Reading a nanobody's contacts with the ribosomal protein uL24, one substitution at a time

The target is large ribosomal subunit protein uL24 from the bacterium Lachnospira eligens, one of the proteins that make up the large half of the ribosome. The sequence used here may be a single domain of it.

Target sequence: MSAVRIKKGDTVKVIAGKDKGKEGKVLSVNAKNHTALVEGVNMVTKHAKPSAANQQGGILHQEAPIDISNIAYSLKGKETKIGYDFKDGKKVRVAKATGEVID

The binder is a nanobody, a single antibody domain of 117 residues that reaches its target mainly through three variable loops, CDR1, CDR2 and CDR3. Both chains are numbered sequentially from their first residue, so the numbers do not follow an antibody scheme.

Starting nanobody sequence: QVQLQESGGGLVQPGGSLRLSCAASGSDFSLMILGWYRQAPGKQRELVAAINRYGGTAYADSVKGRFTISRDNAKNTVYLQMNSLKPEDTAVYYCTADDPLEQEDYWGQGTQVTVSS

A model of the two together, with the target as the first chain:
């Protein structure tokens, strides 16, 4: 439904849920599912995947998807909404709180 | 479509070495846990080794100290260096990838490793 304005490489702050207050870089975005992977956020413990009967794997850590509604763009540590503007004939993202171009 | 292609299998004498490679296409594998599983005749598939994006590794007890998993994200490739091979290492070896964004597991078609004199 809503367009995703967060992009890979953005610094974001978690604004809801168990990781509230953490900041991290966006590793990937799944716009269809409205989720993102954020470095160091929503870390889960994975056992290496068994075929059918293998239950003795090592413990590995991996980011799990977080809903984009639970993160906000962080500009110098301060969360802001993202808007759009045109500069030199190109669509750019801007921080709505300041008008600053963030592309 | 995500695809995994193993290579490097073959026939080797006990005590020998092989290096398996798995090339991946169709996705960014740098975020995934990559791994190797094997299936010997008459047995179920079992974990051999896995590696996460941070370089953390996990190994089956039966291969610790003999096998080394590594990854080259620039080439979308994961490797398994197998040293001091034993007849019980004979199996089809499968490359795997655990995609955290799509929450999918991908598997290759396998490569045969046979350790026999």
């Amino acid at each position: 439904m809503s367009a995703v304005r967060i992009k890979k490489g953005d610094t974001v702050k978690v604004i809801a849920g168990k990781d509230k207050g953490k900041e991290g870089k966006v590793l990937s975005v799944n716009a269809k599912n409205h989720t993102a992977l954020v470095e160091g956020v929503n870390m889960v413990t994975k056992h290496a995947k068994p075929s059918a009967a293998n239950q003795q794997g090592g413990i590995l850590h991996q980011e799990a998807p977080i809903d984009i509604s639970n993160i906000a763009y962080s500009l110098k540590g301060k969360e802001t909404k993202i808007g759009y503007d045109f500069k030199d004939g190109k669509k750019v993202r801007v921080a709505k709180a300041t008008g600053e171009v963030i592309d | 479509q995500v695809q995994l292609q193993e290579s490097g299998g073959g026939l080797v004498q006990p005590g020998g070495s092989l290096r398996l490679s798995c090339a991946a296409s169709g996705s960014d594998f740098s975020l995934m846990i990559l791994g190797w599983y094997r299936q010997a005749p008459g047995k179920q598939r079992e974990l051999v080794a896995a590696i996460n994006r941070y370089g953390g590794t996990a190994y089956a007890d039966s291969v610790k100290g003999r096998f080394t998993i590594s990854r080259d994200n620039a080439k979308n490739t994961v490797y398994l260096q197998m040293n001091s091979l034993k007849p019980e290492d004979t199996a089809v070896y499968y490359c795997t990838a655990d995609d955290p964004l799509e929450q999918e597991d991908y598997w290759g078609q396998g490569t045969q490793v046979t350790v026999s004199s």

The site on the target is a patch of strands edged by loops. It mixes greasy residues, such as Leu27, Leu37 and Leu60, with charged ones, such as Lys46, Lys49, Glu39 and Glu63. In the starting nanobody, CDR1 brings Leu31 to the target's Leu27 and Ile33 to its Lys46, Leu60 and Gln62. CDR2 sets Arg53 and Tyr54 near the target's acidic residues, while CDR3 lays Pro100 and Leu101 against Leu37. The structures and the binding effects described here all come from computation, and none has been measured. Each variant below is compared with the parent sequence, meaning the best design so far.

What happens if CDR3 changes in two places at once, with D98A and P100H? In the parent sequence, Asp98 forms salt bridges with the target's Lys46 and Lys49, and its backbone hydrogen-bonds to Gln62. Pro100 packs against the target's Leu37 and Gln62. The double variant is predicted to impair binding severely, so the parent sequence stays. The model finds no reliable placement for it, so there are no new contacts to read, and the pair alone cannot show which substitution does the harm.

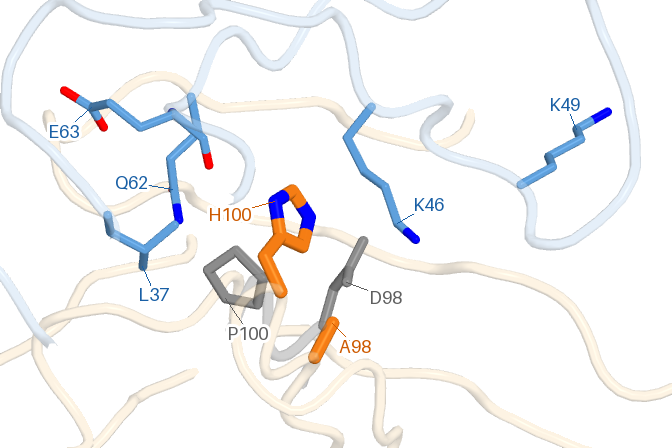
The binder's D98A and P100H substitutions, with the old side chains gray, the new ones orange and the target's Leu37, Lys46, Lys49, Gln62 and Glu63 blue. These views use one predicted model apiece and draw its polar contacts as dashes; the discussion ignores those that don't recur across predictions.

Could a larger side chain in CDR1 be paired with a smaller one in CDR2? The substitutions are L31Y and R53T. Leu31 packs on the target's Leu27; Arg53 also packs there and forms salt bridges with Glu39 and Glu63. Predicted binding is about the same, and the parent sequence is kept. Tyr31 now reaches the target's Leu27, Ser28 and Leu37, while Thr53 only brushes Glu63. Perhaps the wider aromatic contact offsets the lost charge pairing, but the two effects are not separated here.

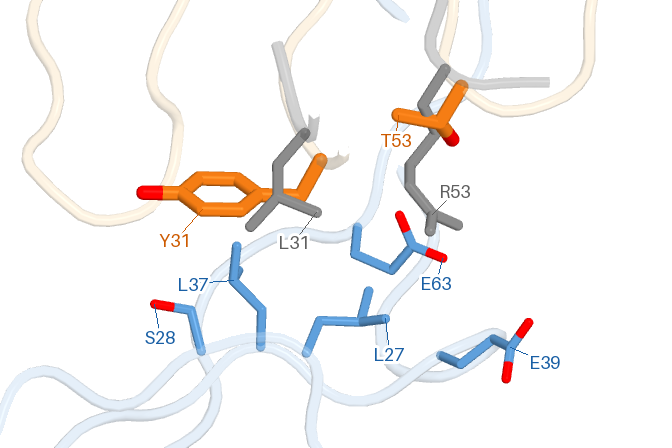
The binder's L31Y and R53T substitutions beside the target's Leu27, Ser28, Leu37, Glu39 and Glu63.

Near the tip of CDR3, Leu101 packs on the target's Asn30 and Leu37. What does an aromatic ring do in its place, as in L101F? This variant is predicted to improve binding, and it becomes the parent sequence. Phe101 touches Ser28, Asn30, Thr35, Ala36, Leu37 and Pro65 of the target, a much broader surface. The contacts that the binder's Tyr37 and Asp105 made with Lys49 weaken or vanish, so the larger greasy contact probably outweighs them.

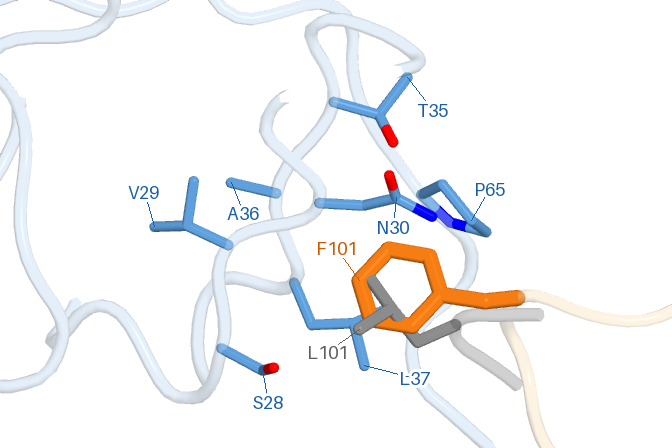
The binder's L101F substitution beside the target's Ser28, Val29, Asn30, Thr35, Ala36, Leu37 and Pro65.

If a ring sits at position 101, does it matter whether it carries a hydroxyl? The next variant combines F101Y with T57A in CDR2. Phe101 has the broad contact just described, whereas Thr57 only grazes the target's Leu60. Together the substitutions are predicted to impair binding, and Phe101 and Thr57 remain. Tyr101 gains hydrogen bonds to Ser28 and to the backbone of Leu37, but loses its packing on Ala36. Elsewhere, Arg53 loses its salt bridge with Glu39 and Pro100 its packing on Gln62. A polar hydroxyl may suit this largely greasy surface less well, although T57A is not tested separately.

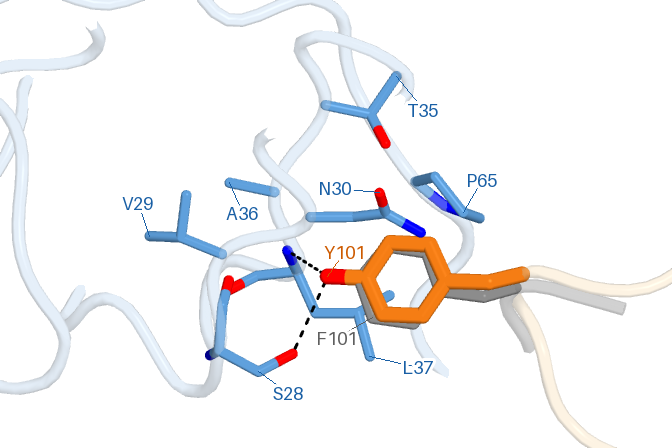
The binder's F101Y substitution beside the target's Ser28, Val29, Asn30, Thr35, Ala36, Leu37 and Pro65.

How much room is there around position 52 in CDR2? N52W tries the largest side chain there, alongside D28N in CDR1. Asn52 hydrogen-bonds through its side chain to the backbone of the target's His61, and Asp28 lies close to Lys8 with little real contact. The variant is predicted to impair binding by a wide margin, leaving the parent sequence unchanged. Its modelled position is too uncertain to interpret. Tryptophan's bulk is a plausible problem, but the loss of Asp28's negative charge comes with it.

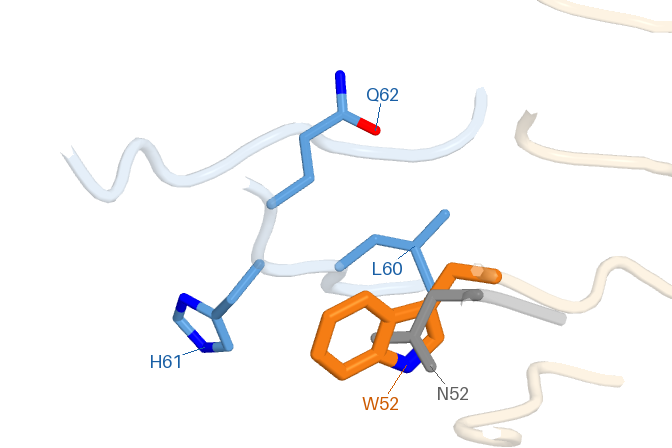
The binder's N52W substitution beside the target's Leu60, His61 and Gln62.

Ile33 in CDR1 packs on the target's Lys46, Leu60 and Gln62. Would a ring that is also polar serve there, as in I33H? Predicted binding falls sharply, and Ile33 stays. With no dependable placement of the variant, the new contacts remain unknown. A likely reason is that histidine is more polar than isoleucine and gives up greasy contact beside Leu60.

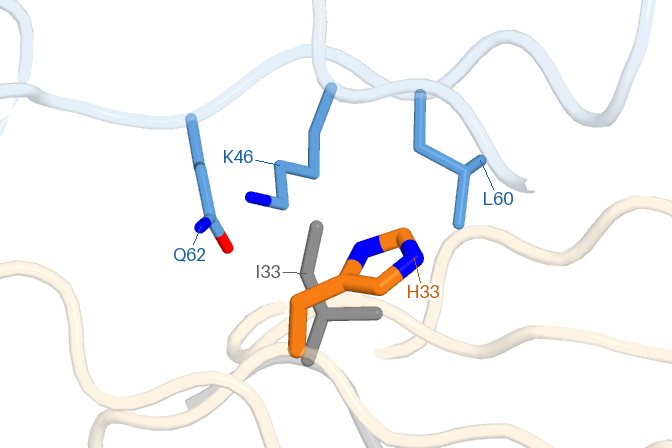
The binder's I33H substitution beside the target's Lys46, Leu60 and Gln62.

Tyr54 in CDR2 both packs on the target's Glu63 and hydrogen-bonds to it. Is a small hydroxyl side chain enough, as in Y54S? The variant is predicted to impair binding, so Tyr54 is retained. Ser54 holds no lasting contact with the target. It is probably too small to replace the tyrosine ring.

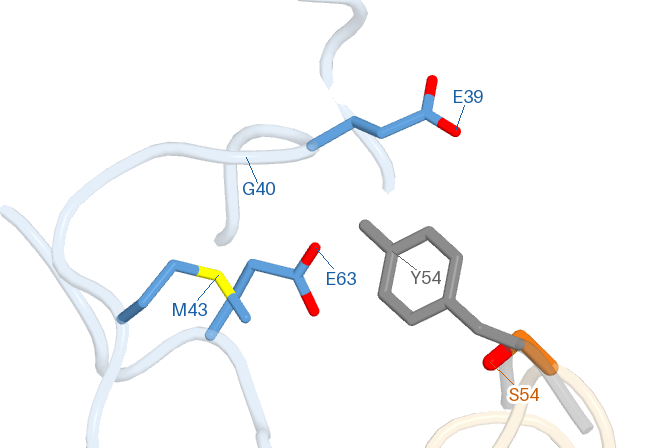
The binder's Y54S substitution beside the target's Glu39, Gly40, Met43 and Glu63.

Since Glu63 is negatively charged, what about a positive partner at the same position? Y54R exchanges Tyr54's packing and hydrogen bond for a long, charged side chain. This variant, too, is predicted to impair binding, and the parent sequence carries on. Arg54 does form a salt bridge with Glu63, but it no longer packs there, and the binder's Asp98 and Pro100 lose contacts with Gln62. The charge pair apparently does not make up for the missing aromatic ring.

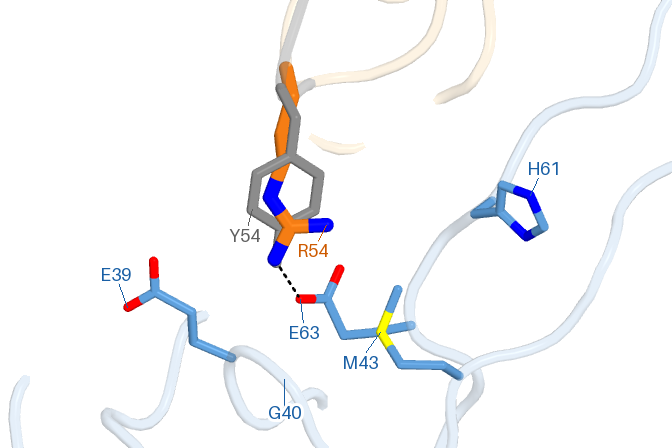
The binder's Y54R substitution beside the target's Glu39, Gly40, Met43, His61 and Glu63.

Asp98 now has a salt bridge with the target's Lys46 and a backbone hydrogen bond to Gln62. What if its charge gives way to a bulky greasy side chain, in D98I? Binding is predicted to be impaired, and Asp98 stays in place. Ile98 keeps no steady contact with the target, and the neighbouring Pro100 stops packing on Gln62. A large greasy side chain probably sits poorly beside a charged lysine.

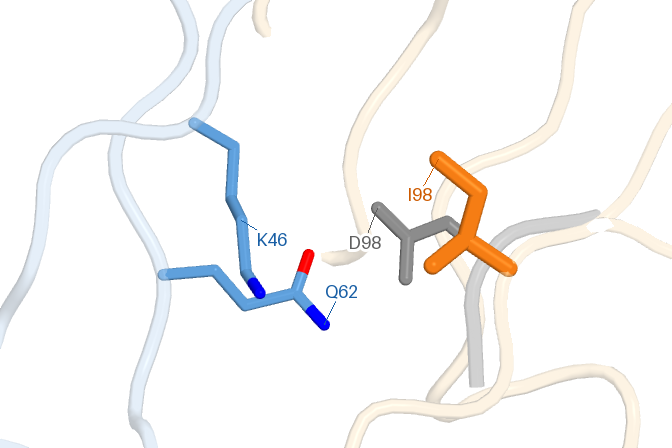
The binder's D98I substitution beside the target's Lys46 and Gln62.

Pro100 packs on the target's Leu37 and Gln62. Can a small polar residue stand in for it, as in P100S? The model predicts a large loss of binding, and Pro100 is kept. No trustworthy arrangement emerges for the variant, so its contacts cannot be compared. Serine's greater polarity may be a poor match for the surface next to Leu37.

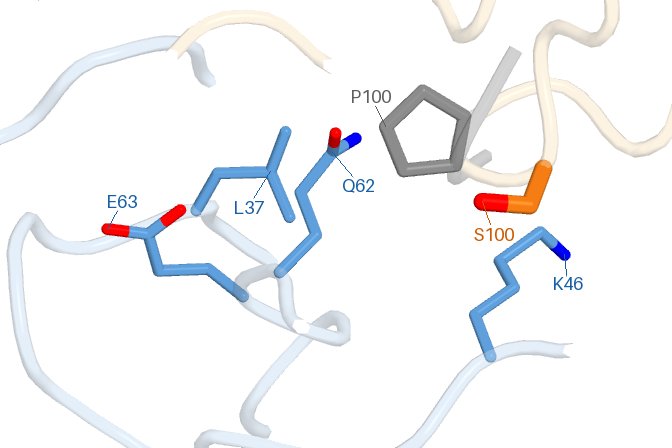
The binder's P100S substitution beside the target's Leu37, Lys46, Gln62 and Glu63.

Back at position 52, what does a negative charge do if the size barely changes? N52D replaces the Asn52 side chain that hydrogen-bonds to the backbone of the target's His61. The variant is predicted to improve binding, and it becomes the parent sequence. Asp52 keeps that hydrogen bond and also packs on Leu60, while the binder's Tyr54 now reaches Met43. These added contacts may account for the gain.

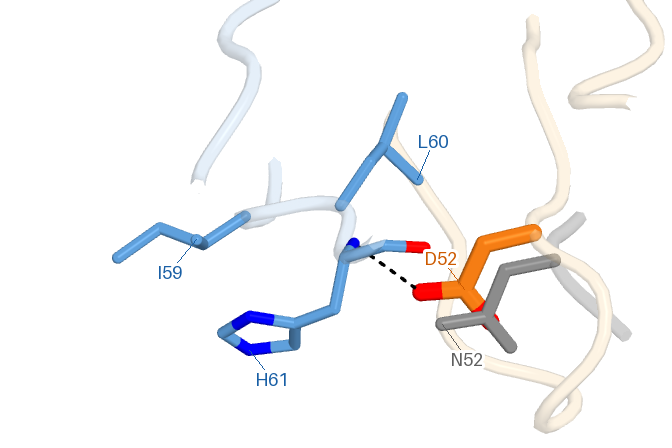
The binder's N52D substitution beside the target's Ile59, Leu60 and His61.

Does Asp98 need its side chain at all? One variant removes most of it with D98A and also makes I51Q in CDR2. Asp98 pairs with the target's Lys46 and hydrogen-bonds to Gln62 through its backbone; Ile51 only skims Leu60. Predicted binding hardly moves, and neither substitution is carried forward. Ala98 loses the salt bridge but keeps the backbone bond, and Gln51 skims Leu60 as before. That surviving bond may help explain why so little changes.

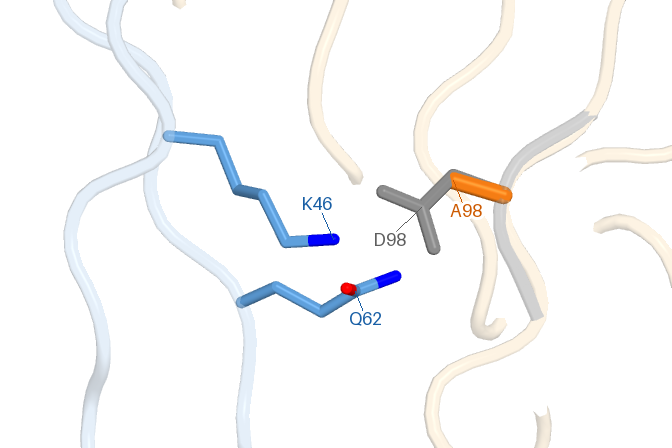
The binder's D98A substitution beside the target's Lys46 and Gln62.

What if two neighbouring charges in CDR2 become greasy, through D52W and R53L? Asp52 packs on the target's Leu60 and hydrogen-bonds to the backbone of His61. Arg53 packs on Leu27 and forms salt bridges with Glu39 and Glu63. The pair is predicted to impair binding drastically, so both charged residues remain. The model gives no firm position for the variant. Losing both charges and adding tryptophan's bulk could each contribute, and the result does not divide the blame.

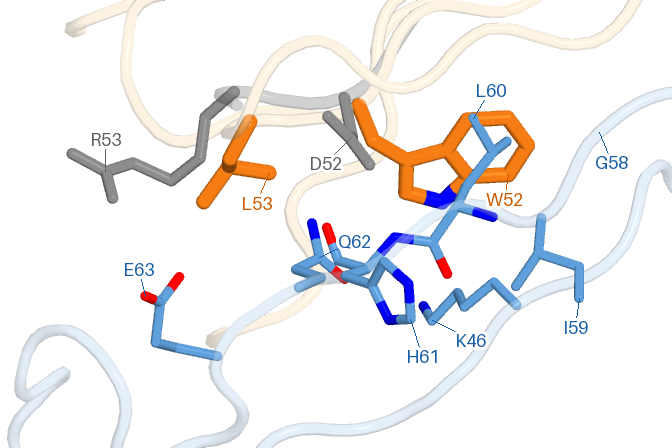
The binder's D52W and R53L substitutions, with the variant laid onto the earlier design's pose, beside the target's Lys46, Gly58, Ile59, Leu60, His61, Gln62 and Glu63.

Would an amide do better than a hydroxyl in place of Pro100, which packs on the target's Leu37 and Gln62? P100N puts this to the test. Again a severe loss of binding is predicted, and Pro100 stays. This time the contacts are visible: Asn100 packs on Gln62 and hydrogen-bonds to the backbone of Glu63, but drops Leu37. Phe101 even gains Val29, and Glu102 gains Asn30. Asparagine's polarity may again count against it, yet the contacts alone do not explain so large a drop.

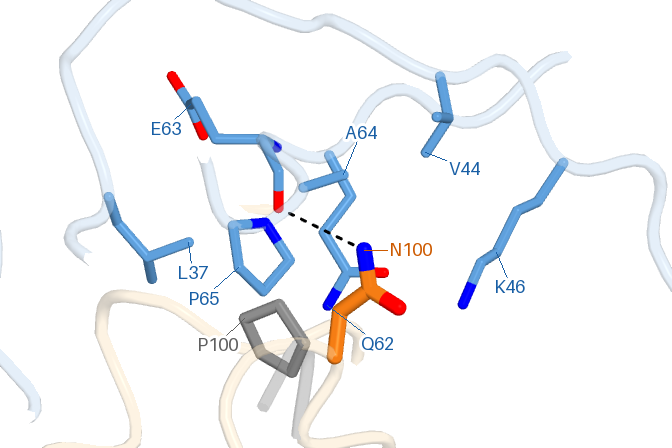
The binder's P100N substitution beside the target's Leu37, Val44, Lys46, Gln62, Glu63, Ala64 and Pro65.

What does D98A do by itself, with Ile51 left alone? Asp98 still offers its salt bridge to the target's Lys46 and its backbone bond to Gln62. Predicted binding is essentially unchanged, and the parent sequence keeps Asp98. Ala98 retains only the backbone bond. The charge pair with Lys46 therefore seems to add little here, and the small alanine avoids the bulk of isoleucine.

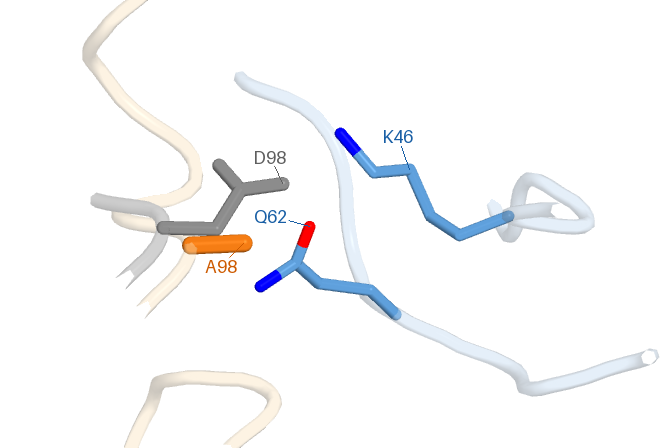
The binder's D98A substitution, made alone, beside the target's Lys46 and Gln62.

Can position 52 work with a smaller, uncharged side chain? D52S replaces the aspartate that packs on the target's Leu60 and hydrogen-bonds to the backbone of His61. The variant is predicted to impair binding heavily, and Asp52 stays. Ser52 still packs on Leu60 but no longer bonds to His61. The lost hydrogen bond is a likely cause, as serine is shorter than either aspartate or asparagine.

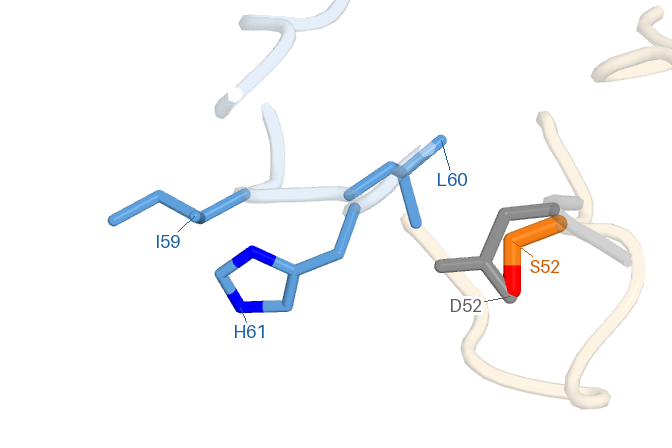
The binder's D52S substitution beside the target's Ile59, Leu60 and His61.

What if Tyr31 returns while Arg53 stays, this time with I51Q? The substitutions are L31Y and I51Q. Leu31 packs on the target's Leu27 and Leu37, and Ile51 makes only slight contact with Leu60. The pair is predicted to improve binding and becomes the parent sequence. Tyr31 adds Ser28 to its contacts, while Gln51 still barely meets Leu60. Tyr54 gains a hydrogen bond to the backbone of Gly40, Tyr59 a backbone bond with Gly57, and Phe101 contact with Val29, though Arg53 loses its salt bridge with Glu63. The larger aromatic ring at position 31 may help, but L31Y is not tested alone.

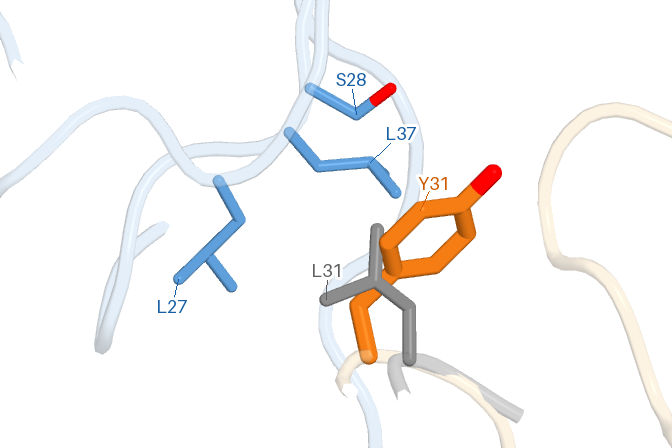
The binder's L31Y substitution beside the target's Leu27, Ser28 and Leu37.

Does the tyrosine ring matter at position 59 in CDR2? Tyr59 meets the target through a bond between its backbone and that of Gly57, and Y59Q changes only the side chain. Predicted binding stays level, so Tyr59 is kept. Gln59 makes the same backbone bond, which probably explains why the swap matters so little.

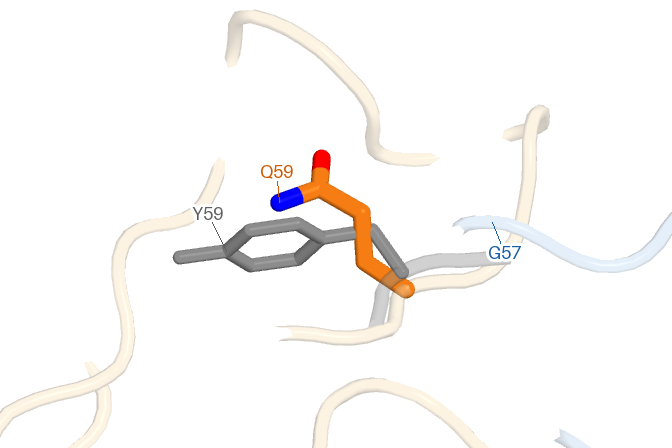
The binder's Y59Q substitution beside the target's Gly57.

The overall best design is therefore the parent sequence that carries L31Y, I51Q, N52D and L101F. It is predicted to bind far better than the starting nanobody, and its modelled interface is confident.

Final nanobody sequence: QVQLQESGGGLVQPGGSLRLSCAASGSDFSYMILGWYRQAPGKQRELVAAQDRYGGTAYADSVKGRFTISRDNAKNTVYLQMNSLKPEDTAVYYCTADDPFEQEDYWGQGTQVTVSS

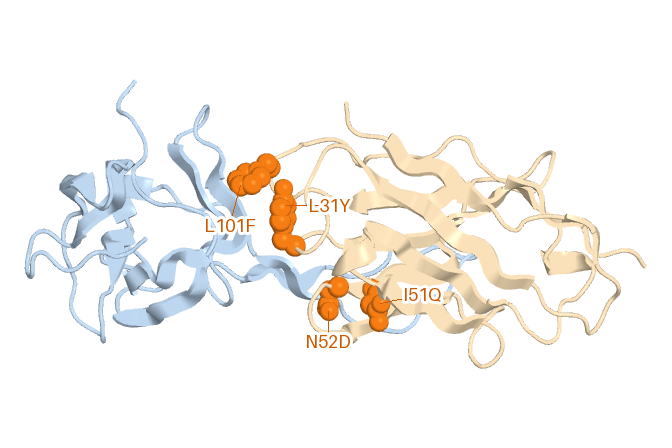
The whole final complex, with the target pale blue, the binder pale orange and the side chains that differ from the start shown as orange spheres.

What, then, does this target want from a binder? The predictions favor a broad aromatic contact from CDR3: Phe at position 101, spread over the target's Leu37 and its neighbours. Tyr there does worse, though only in company with T57A. Beside it, Pro100 is best kept, since serine and asparagine each bring a large predicted loss, and histidine does so alongside D98A.

In CDR2, position 52 favors a short side chain that can hydrogen-bond to the backbone of His61. Asp is better than Asn, Ser is much worse, and Trp fails in both pairs that include it. Position 54 favors Tyr, which combines packing with hydrogen bonding near Glu63; neither a small Ser nor a charged Arg replaces it. Arg53 offers charge to the target's acidic residues, but its own importance is unsettled because it changes only in pairs.

In CDR1, the predictions favor greasy Ile33 over His near Leu60. Tyr31 looks promising against Leu27, Ser28 and Leu37, but its gain comes together with I51Q. Position 98 is more forgiving: Asp and Ala are predicted to perform alike, while bulky Ile is best avoided. Position 59 also tolerates Gln, since its contact runs through the backbone.